The target is a bacterial ketohydroxyglutarate aldolase.

Target sequence: MEQIIVTIDEQHLADIQTVANNLQFLGMTVDNILSVSGIITGSAPRSLIPSLKAVPGVLDVEEDKEMRAI

Starting nanobody, numbered sequentially along its chain: QVQLVESVGGLVQPGDSLRLSCAASGPTSSIFAMAWFRQVPGKEREFVSHILWDGITGYADSVEGRFTISRDSAKRTVYLQMNTLAPEDTAAYYCAAPYRLSKDPDSPKYGHSWGQGTLVTVSS

This is the structural model for those sequences.
Amino acid sequence: MEQIIVTIDEQHLADIQTVANNLQFLGMTVDNILSVSGIITGSAPRSLIPSLKAVPGVLDVEEDKEMRAI
Amino acid sequence: QVQLVESVGGLVQPGDSLRLSCAASGPTSSIFAMAWFRQVPGKEREFVSHILWDGITGYADSVEGRFTISRDSAKRTVYLQMNTLAPEDTAAYYCAAPYRLSKDPDSPKYGHSWGQGTLVTVSS
Repeated sequence: MEQIIVTIDEQHLADIQTVANNLQFLGMTVDNILSVSGIITGSAPRSLIPSLKAVPGVLDVEEDKEMRAI
Repeated sequence: QVQLVESVGGLVQPGDSLRLSCAASGPTSSIFAMAWFRQVPGKEREFVSHILWDGITGYADSVEGRFTISRDSAKRTVYLQMNTLAPEDTAAYYCAAPYRLSKDPDSPKYGHSWGQGTLVTVSS
């Protein structure tokens, strides 16, 4: 299980709850829906990320982890 | 109105295999994914597996490596091959399909269909 951040396209902002429901049908646990910013947060197995990216209205799916310069 | 019909489940022994099927009818071209969920009495329904219209598959951690989702060439029937079954796999298994209701890109709407459920029992 990974903490993930889902970014929603502007065409689907008015229906962000519907996108969240579709993400849940594909196995995401939805924790927060941030409708002003078009962000849905929650958790899913890492292996599901390619499938979640394919949900209509999803621009991107990122793991919620700190990036460090090396 | 997408309709889903699951196959008959069964009673099996630990270590056995069982294959479930889910046949979709109606406007199946509006389906973008099909999924399996399961529910043990007294617990919340949990995700098992999905297959997207383009063939991408996904699995819950608890079944990955033991269960395989697939579909027929007509994309109207989805299968769940369940191998190495254990007592904790005992549940009612539900087929589910999210599908598109609206053709308006400015106001997209989605429906969600569920099968009636089928019982799989793995003896303890």

All structures and binding effects described here were computed, and none was measured.

Trial 1 made the swaps S29D/P98L in the binder. S29, in CDR1, had no lasting contact with the target, while P98, in CDR3, lay against the target's F25. The pair was predicted to stabilize the complex greatly and became the current lead. D29 stayed out of contact, but L98 reached the target's N22 and L26 as well as F25, and several contacts shifted elsewhere. Leucine probably covered this largely hydrophobic patch better than proline, though its effect was not separated from that of S29D.

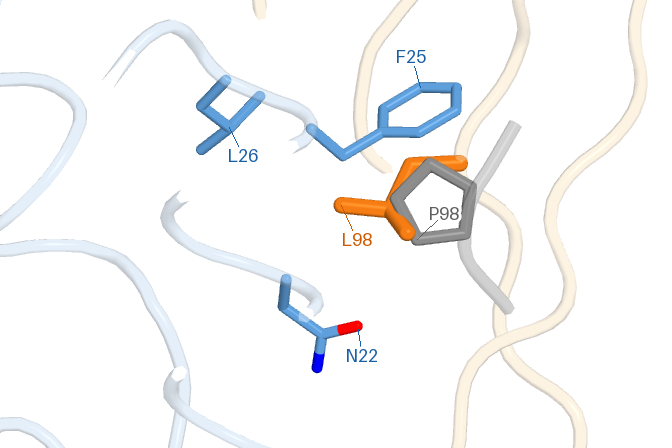
P98L beside the target's N22, F25 and L26, with the old side chain in gray, the new one in orange and target residues in blue. In every panel, a dashed line is a polar contact in that particular model; the text goes by what most predictions agree on, which may be fewer bonds.

Trial 2 tried I56V/G58A in CDR2, where I56 rested on the target's S51 and G58 only grazed its S47 and L48. The modelled interaction hardly changed, and the lead was kept. A58 settled against S47 and L48, while the shorter V56 drew back from S51, so small gains and losses may have offset each other.

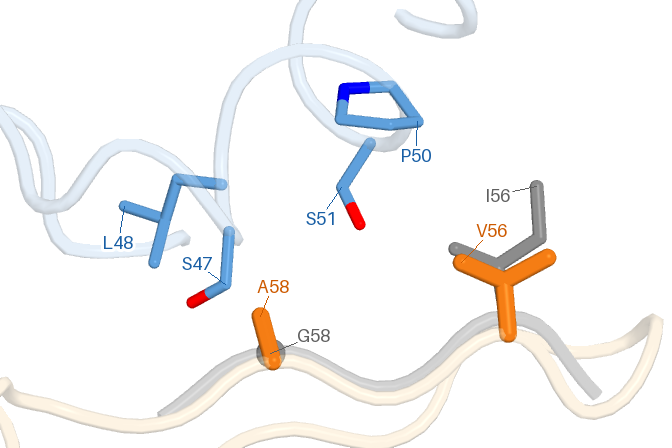
G58A and I56V with the target's S47, L48, P50 and S51.

Trial 3 introduced L98G/S113P into CDR3. L98 covered the target's N22, F25 and L26, and S113 just brushed F25. These swaps were predicted to destabilize the complex and were dropped. G98 kept only a faint contact with F25, and P113 had none that held. Losing the leucine's hydrophobic surface was a likely cause, although the proline may also have strained the backbone.

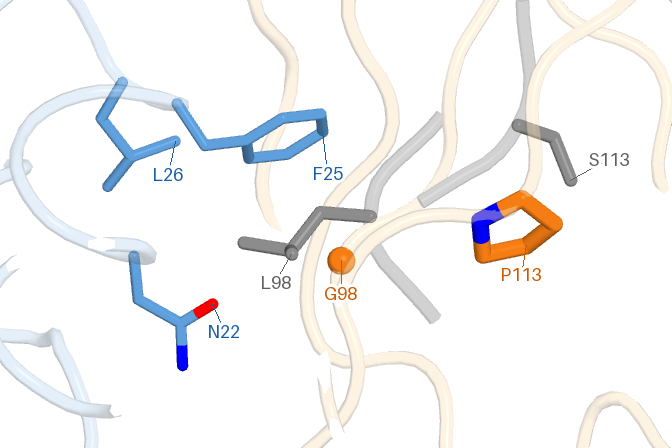
L98G and S113P near the target's N22, F25 and L26.

Trial 4 tested G58A alone, at the glycine that skimmed the target's S47 and L48. It was predicted to be tolerated, without displacing the lead. The added methyl group again met both residues, while the binder's F32 lost the target's P56. There seemed to be room for alanine, but little to gain from it.

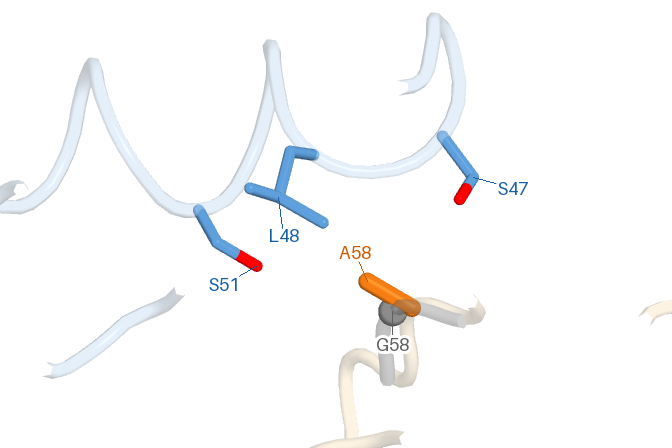
G58A next to the target's S47, L48 and S51.

Trial 5 made the CDR3 swap Y110M, replacing a tyrosine that leaned on the target's N22 and P56. The modelled interaction got stronger, and this design became the current lead. M110 kept the same partners, and the binder's P108 now also reached P56. A flexible, nonpolar side chain may have let the loop sit closer than the rigid ring had allowed.

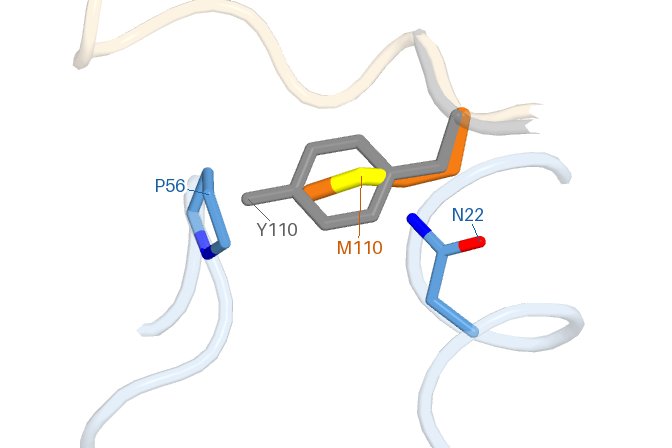
Y110M with the target's N22 and P56.

In trial 6, S113T altered the serine at the fringe of the target's F25. Predicted binding stayed about level, so the swap was not kept. T113 made no persistent contact, and the binder's H112 lost its hydrogen bond to the target's N22, a first suggestion that this bond was dispensable.

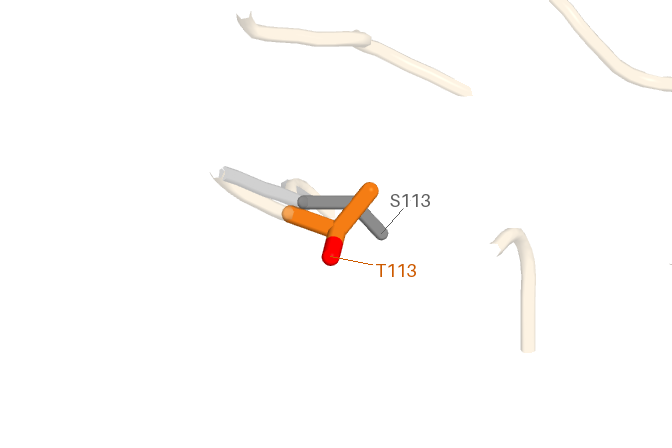
S113T, with no target residue near enough to be drawn.

Trial 7 tried Y59F in CDR2, where the tyrosine's backbone was hydrogen-bonded to the target's S47. The swap was predicted to be neutral, and the lead stood. F59 made the same bond, as expected for a contact that did not use the hydroxyl group.

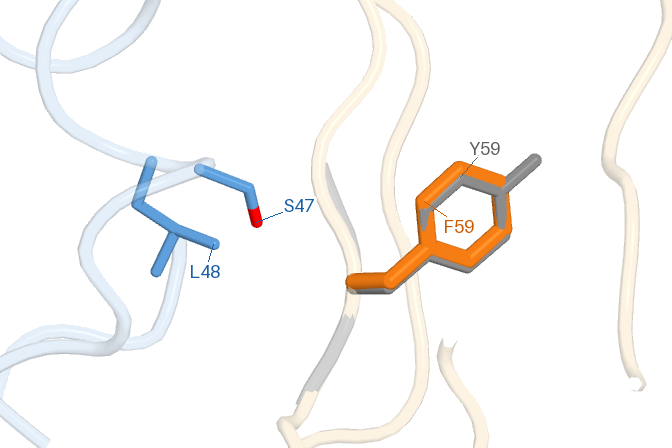
Y59F near the target's S47 and L48.

Trial 8 combined G58R/A96Y. G58 lay at the edge of the target's S47 and L48, and A96, in CDR3, sat against its F25. The combination was predicted to be severely damaging and was discarded. The binder could no longer be placed reliably on the target, so no new contacts could be assigned. Both swaps put a large side chain where a tiny one had faced the target, and either could have crowded the interface.

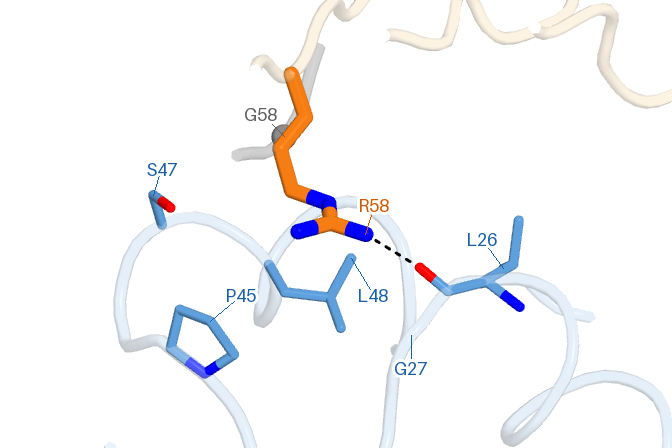
G58R with the target's L26, G27, P45, S47 and L48.

Trial 9 made P108T in CDR3. The proline touched the target's H12, D15 and P56, and its backbone hydrogen-bonded to N22. The modelled interaction was essentially unchanged, and proline stayed. T108 preserved those contacts, reached the target's V19 and added a hydrogen bond to D15. That bond may have done little more than replace bonds to water.

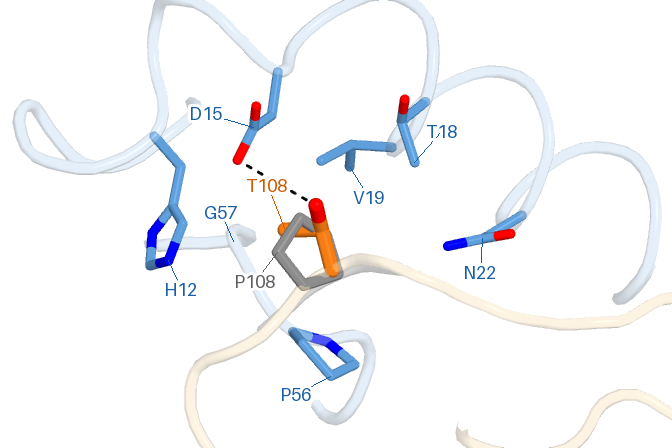
P108T among the target's H12, D15, T18, V19, N22, P56 and G57.

Trial 10 tested D106N, at a CDR3 aspartate whose backbone bonded to the target's H12. This was predicted to make little difference and was not carried forward. N106 kept the backbone hydrogen bond, suggesting that the negative charge mattered little.

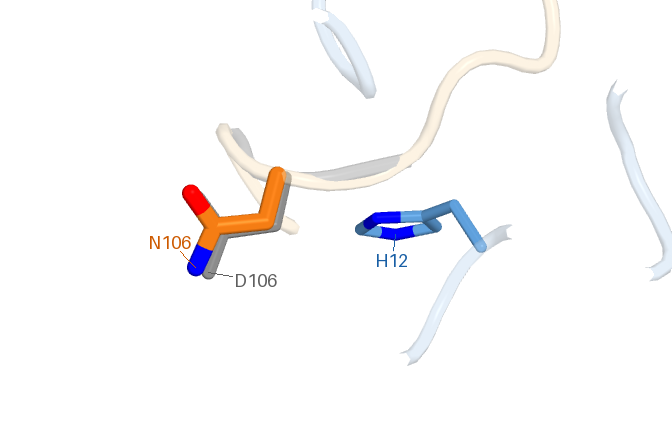
D106N beside the target's H12.

Trial 11 paired I56R/P108T, changing the isoleucine on the target's S51 and the proline by its H12, D15, N22 and P56. Both together were predicted to be tolerated, but the lead remained. R56 lay along the target's P50 and hydrogen-bonded to its backbone, T108 behaved as before, and the binder's W53 met the target's A54. Once again, added hydrogen bonds brought no clear predicted benefit.

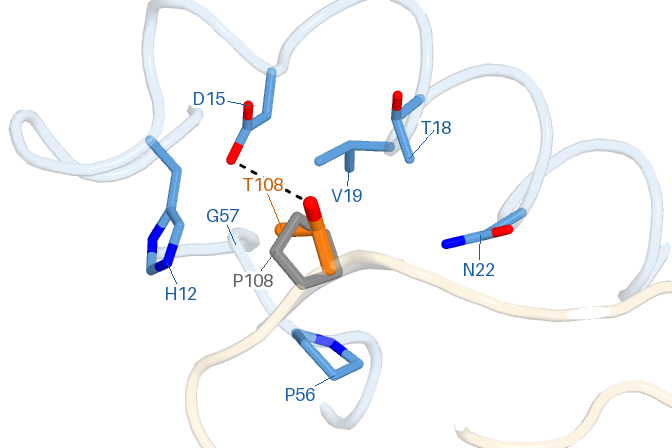
P108T surrounded by the target's H12, D15, T18, V19, N22, P56 and G57.

Trial 12 made the swaps F32W/I56S/L98M/M110Y. On the target, the CDR1 residue F32 touched A54, V55 and P56; I56 touched S51; L98 touched N22, F25 and L26; and M110 touched N22 and P56. Overall the modelled interaction held steady, and none of the swaps was kept. W32 extended to the target's L26 while M98 let go of it, S56 fell out of contact, and Y110 retained methionine's partners. Since methionine had earlier been favored over tyrosine at 110, another swap may have compensated, but the contacts did not reveal which.

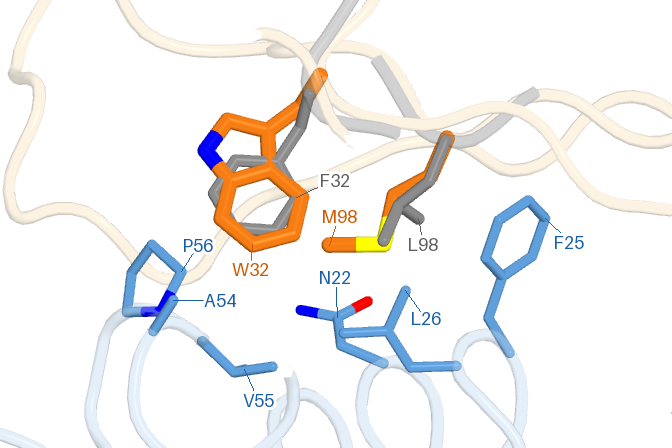
F32W and L98M with the target's N22, F25, L26, A54, V55 and P56.

Trial 13 introduced D54N/I56R/K103R/H112Q. D54 in CDR2 and K103 in CDR3 had no stable partners on the target. I56 rested on the target's S51, and H112, in CDR3, lay against its F25 and hydrogen-bonded to its N22. The set was predicted to be advantageous and became the current lead. N54 and R103 remained out of contact, R56 spanned P50 and S51, and Q112 kept F25 but gave up the hydrogen bond. The binder's A35, L52 and W53 gained contacts with the target's F25, L26 and A54, respectively, while a few others were lost. A subtle reseating may have helped, but no single swap could be credited.

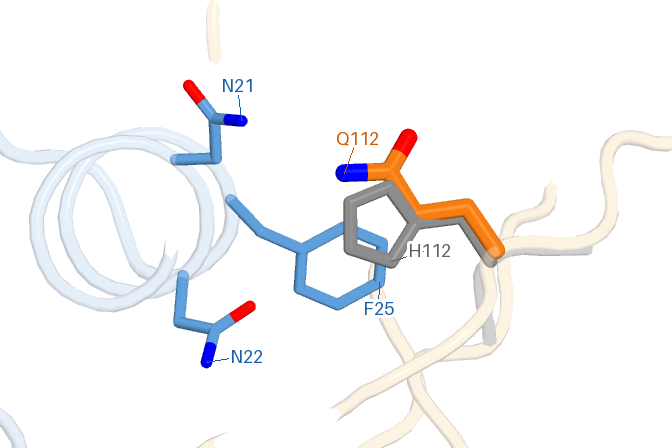
H112Q near the target's N21, N22 and F25.

Trial 14 tried F32Y/A33L in CDR1. F32 now rested on the target's P56, and A33 lightly touched its F25 and L26. The modelled interaction got much weaker, so both swaps were rejected. Y32 kept P56 and hydrogen-bonded to the backbone of the target's A54 and V55, and L33 pressed against F25 and L26. However, the binder's A35 lost F25 and its L52 lost L26. The larger leucine may have wedged these neighbors away, although the tyrosine could also have been responsible.

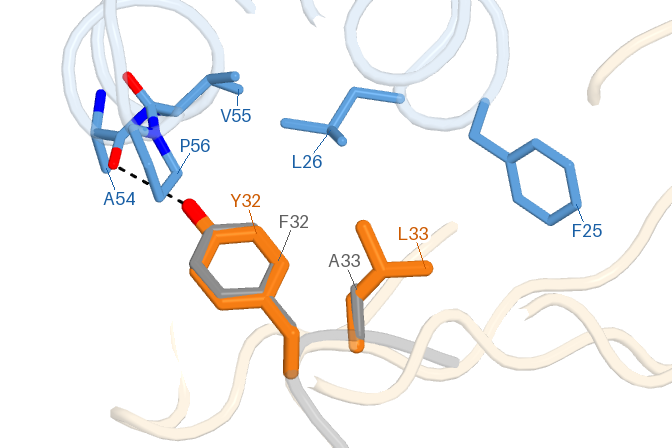
F32Y and A33L with the target's F25, L26, A54, V55 and P56.

Trial 15 combined F32V/S107G, changing the ring on the target's P56 and a CDR3 serine that grazed the same proline. This pair was predicted to destabilize the complex sharply and was set aside. V32 no longer held any contact with the target, while G107 stayed marginal. The binder's W53 also lost the target's A54, and its D106 lost the backbone bond to H12. Valine was probably too short to replace the ring, and glycine may have loosened CDR3.

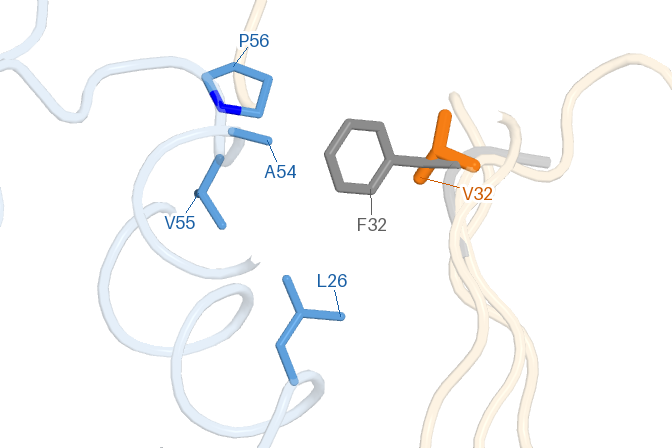
F32V near the target's L26, A54, V55 and P56.

Trial 16 made R56K, at the arginine lying across the target's P50 and S51. The predicted effect was negligible, and arginine was retained. K56 kept P50 but not S51, which fitted the picture of a forgiving position at the rim of the interface.

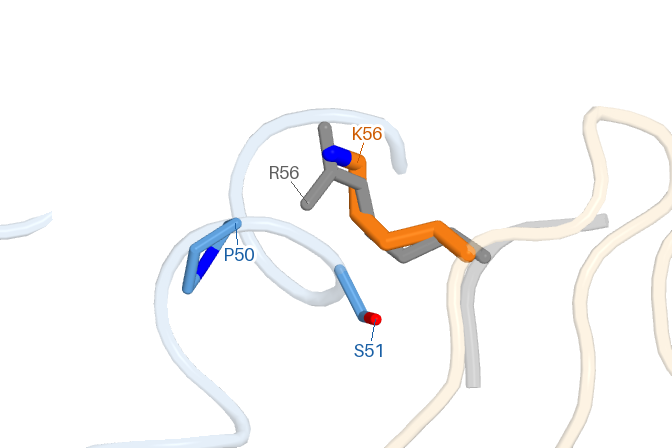
R56K beside the target's P50 and S51.

Trial 17 tested F32W alone, replacing the phenylalanine on the target's P56. The modelled interaction became neither clearly stronger nor weaker, and the lead stayed. W32 spread over the target's L26, A54, V55 and P56, while the binder's W53 lost A54. The larger ring evidently fitted, but perhaps partly at its neighbor's expense.

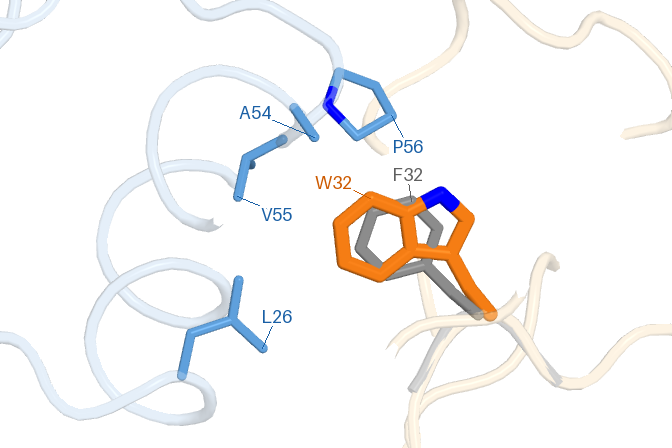
F32W against the target's L26, A54, V55 and P56.

Trial 18 tried H50F/A97F. H50, in CDR2, touched the target's L26 and S51, hydrogen-bonding to the backbone of the former and also to the latter. A97, in CDR3, only brushed the target's F25. The swaps were predicted to be damaging and were not adopted. F50 contacted L26, L48 and S51 but could form neither hydrogen bond, and F97 came no closer to F25. Leaving those polar groups without a partner was a plausible cause, though the bulk at 97 may have contributed.

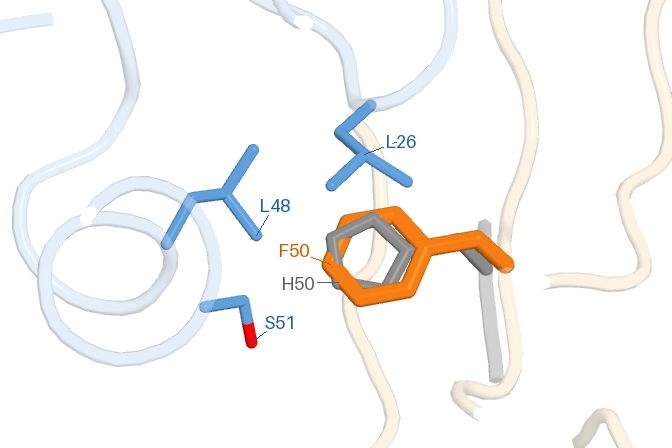
H50F with the target's L26, L48 and S51.

The best design overall was the lead from trial 13, carrying S29D/D54N/I56R/P98L/K103R/Y110M/H112Q. Its interface was modelled with confidence, and it was predicted to bind far more strongly than the starting nanobody.

Final sequence: QVQLVESVGGLVQPGDSLRLSCAASGPTDSIFAMAWFRQVPGKEREFVSHILWNGRTGYADSVEGRFTISRDSAKRTVYLQMNTLAPEDTAAYYCAALYRLSRDPDSPKMGQSWGQGTLVTVSS

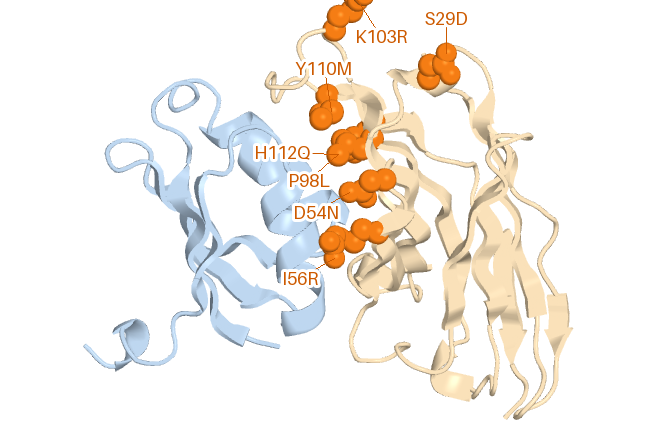
The whole final complex, with the target in pale blue, the binder in pale orange and the side chains that differ from the start as orange spheres.

Taken together, the predictions favored a snug, mostly hydrophobic cover for the target's F25 and L26. The binder's A35, F37, A96, L98 and Q112 surrounded F25, while its F47, H50 and L52 met L26. The better designs had a sizeable nonpolar side chain at binder position 98 and a histidine at 50 that could hydrogen-bond to the target's L26 backbone and S51. Around the target's P56, the predictions favored phenylalanine or tryptophan at binder position 32 and methionine at 110. Binder positions 106 and 108 supplied backbone hydrogen bonds that survived the swaps tried there, beside a salt bridge from the binder's K109 to the target's D15, and position 56 accepted varied side chains.

The predictions disfavored designs that added bulk at the small binder residues 33, 58, 96 and 97, shrank 32 or 98, or removed the polar ring at 50, although each of these changes came paired with another. Extra contacts or hydrogen bonds alone did not assure a predicted gain, and the favored designs filled the space around F25, L26 and P56 without apparent crowding.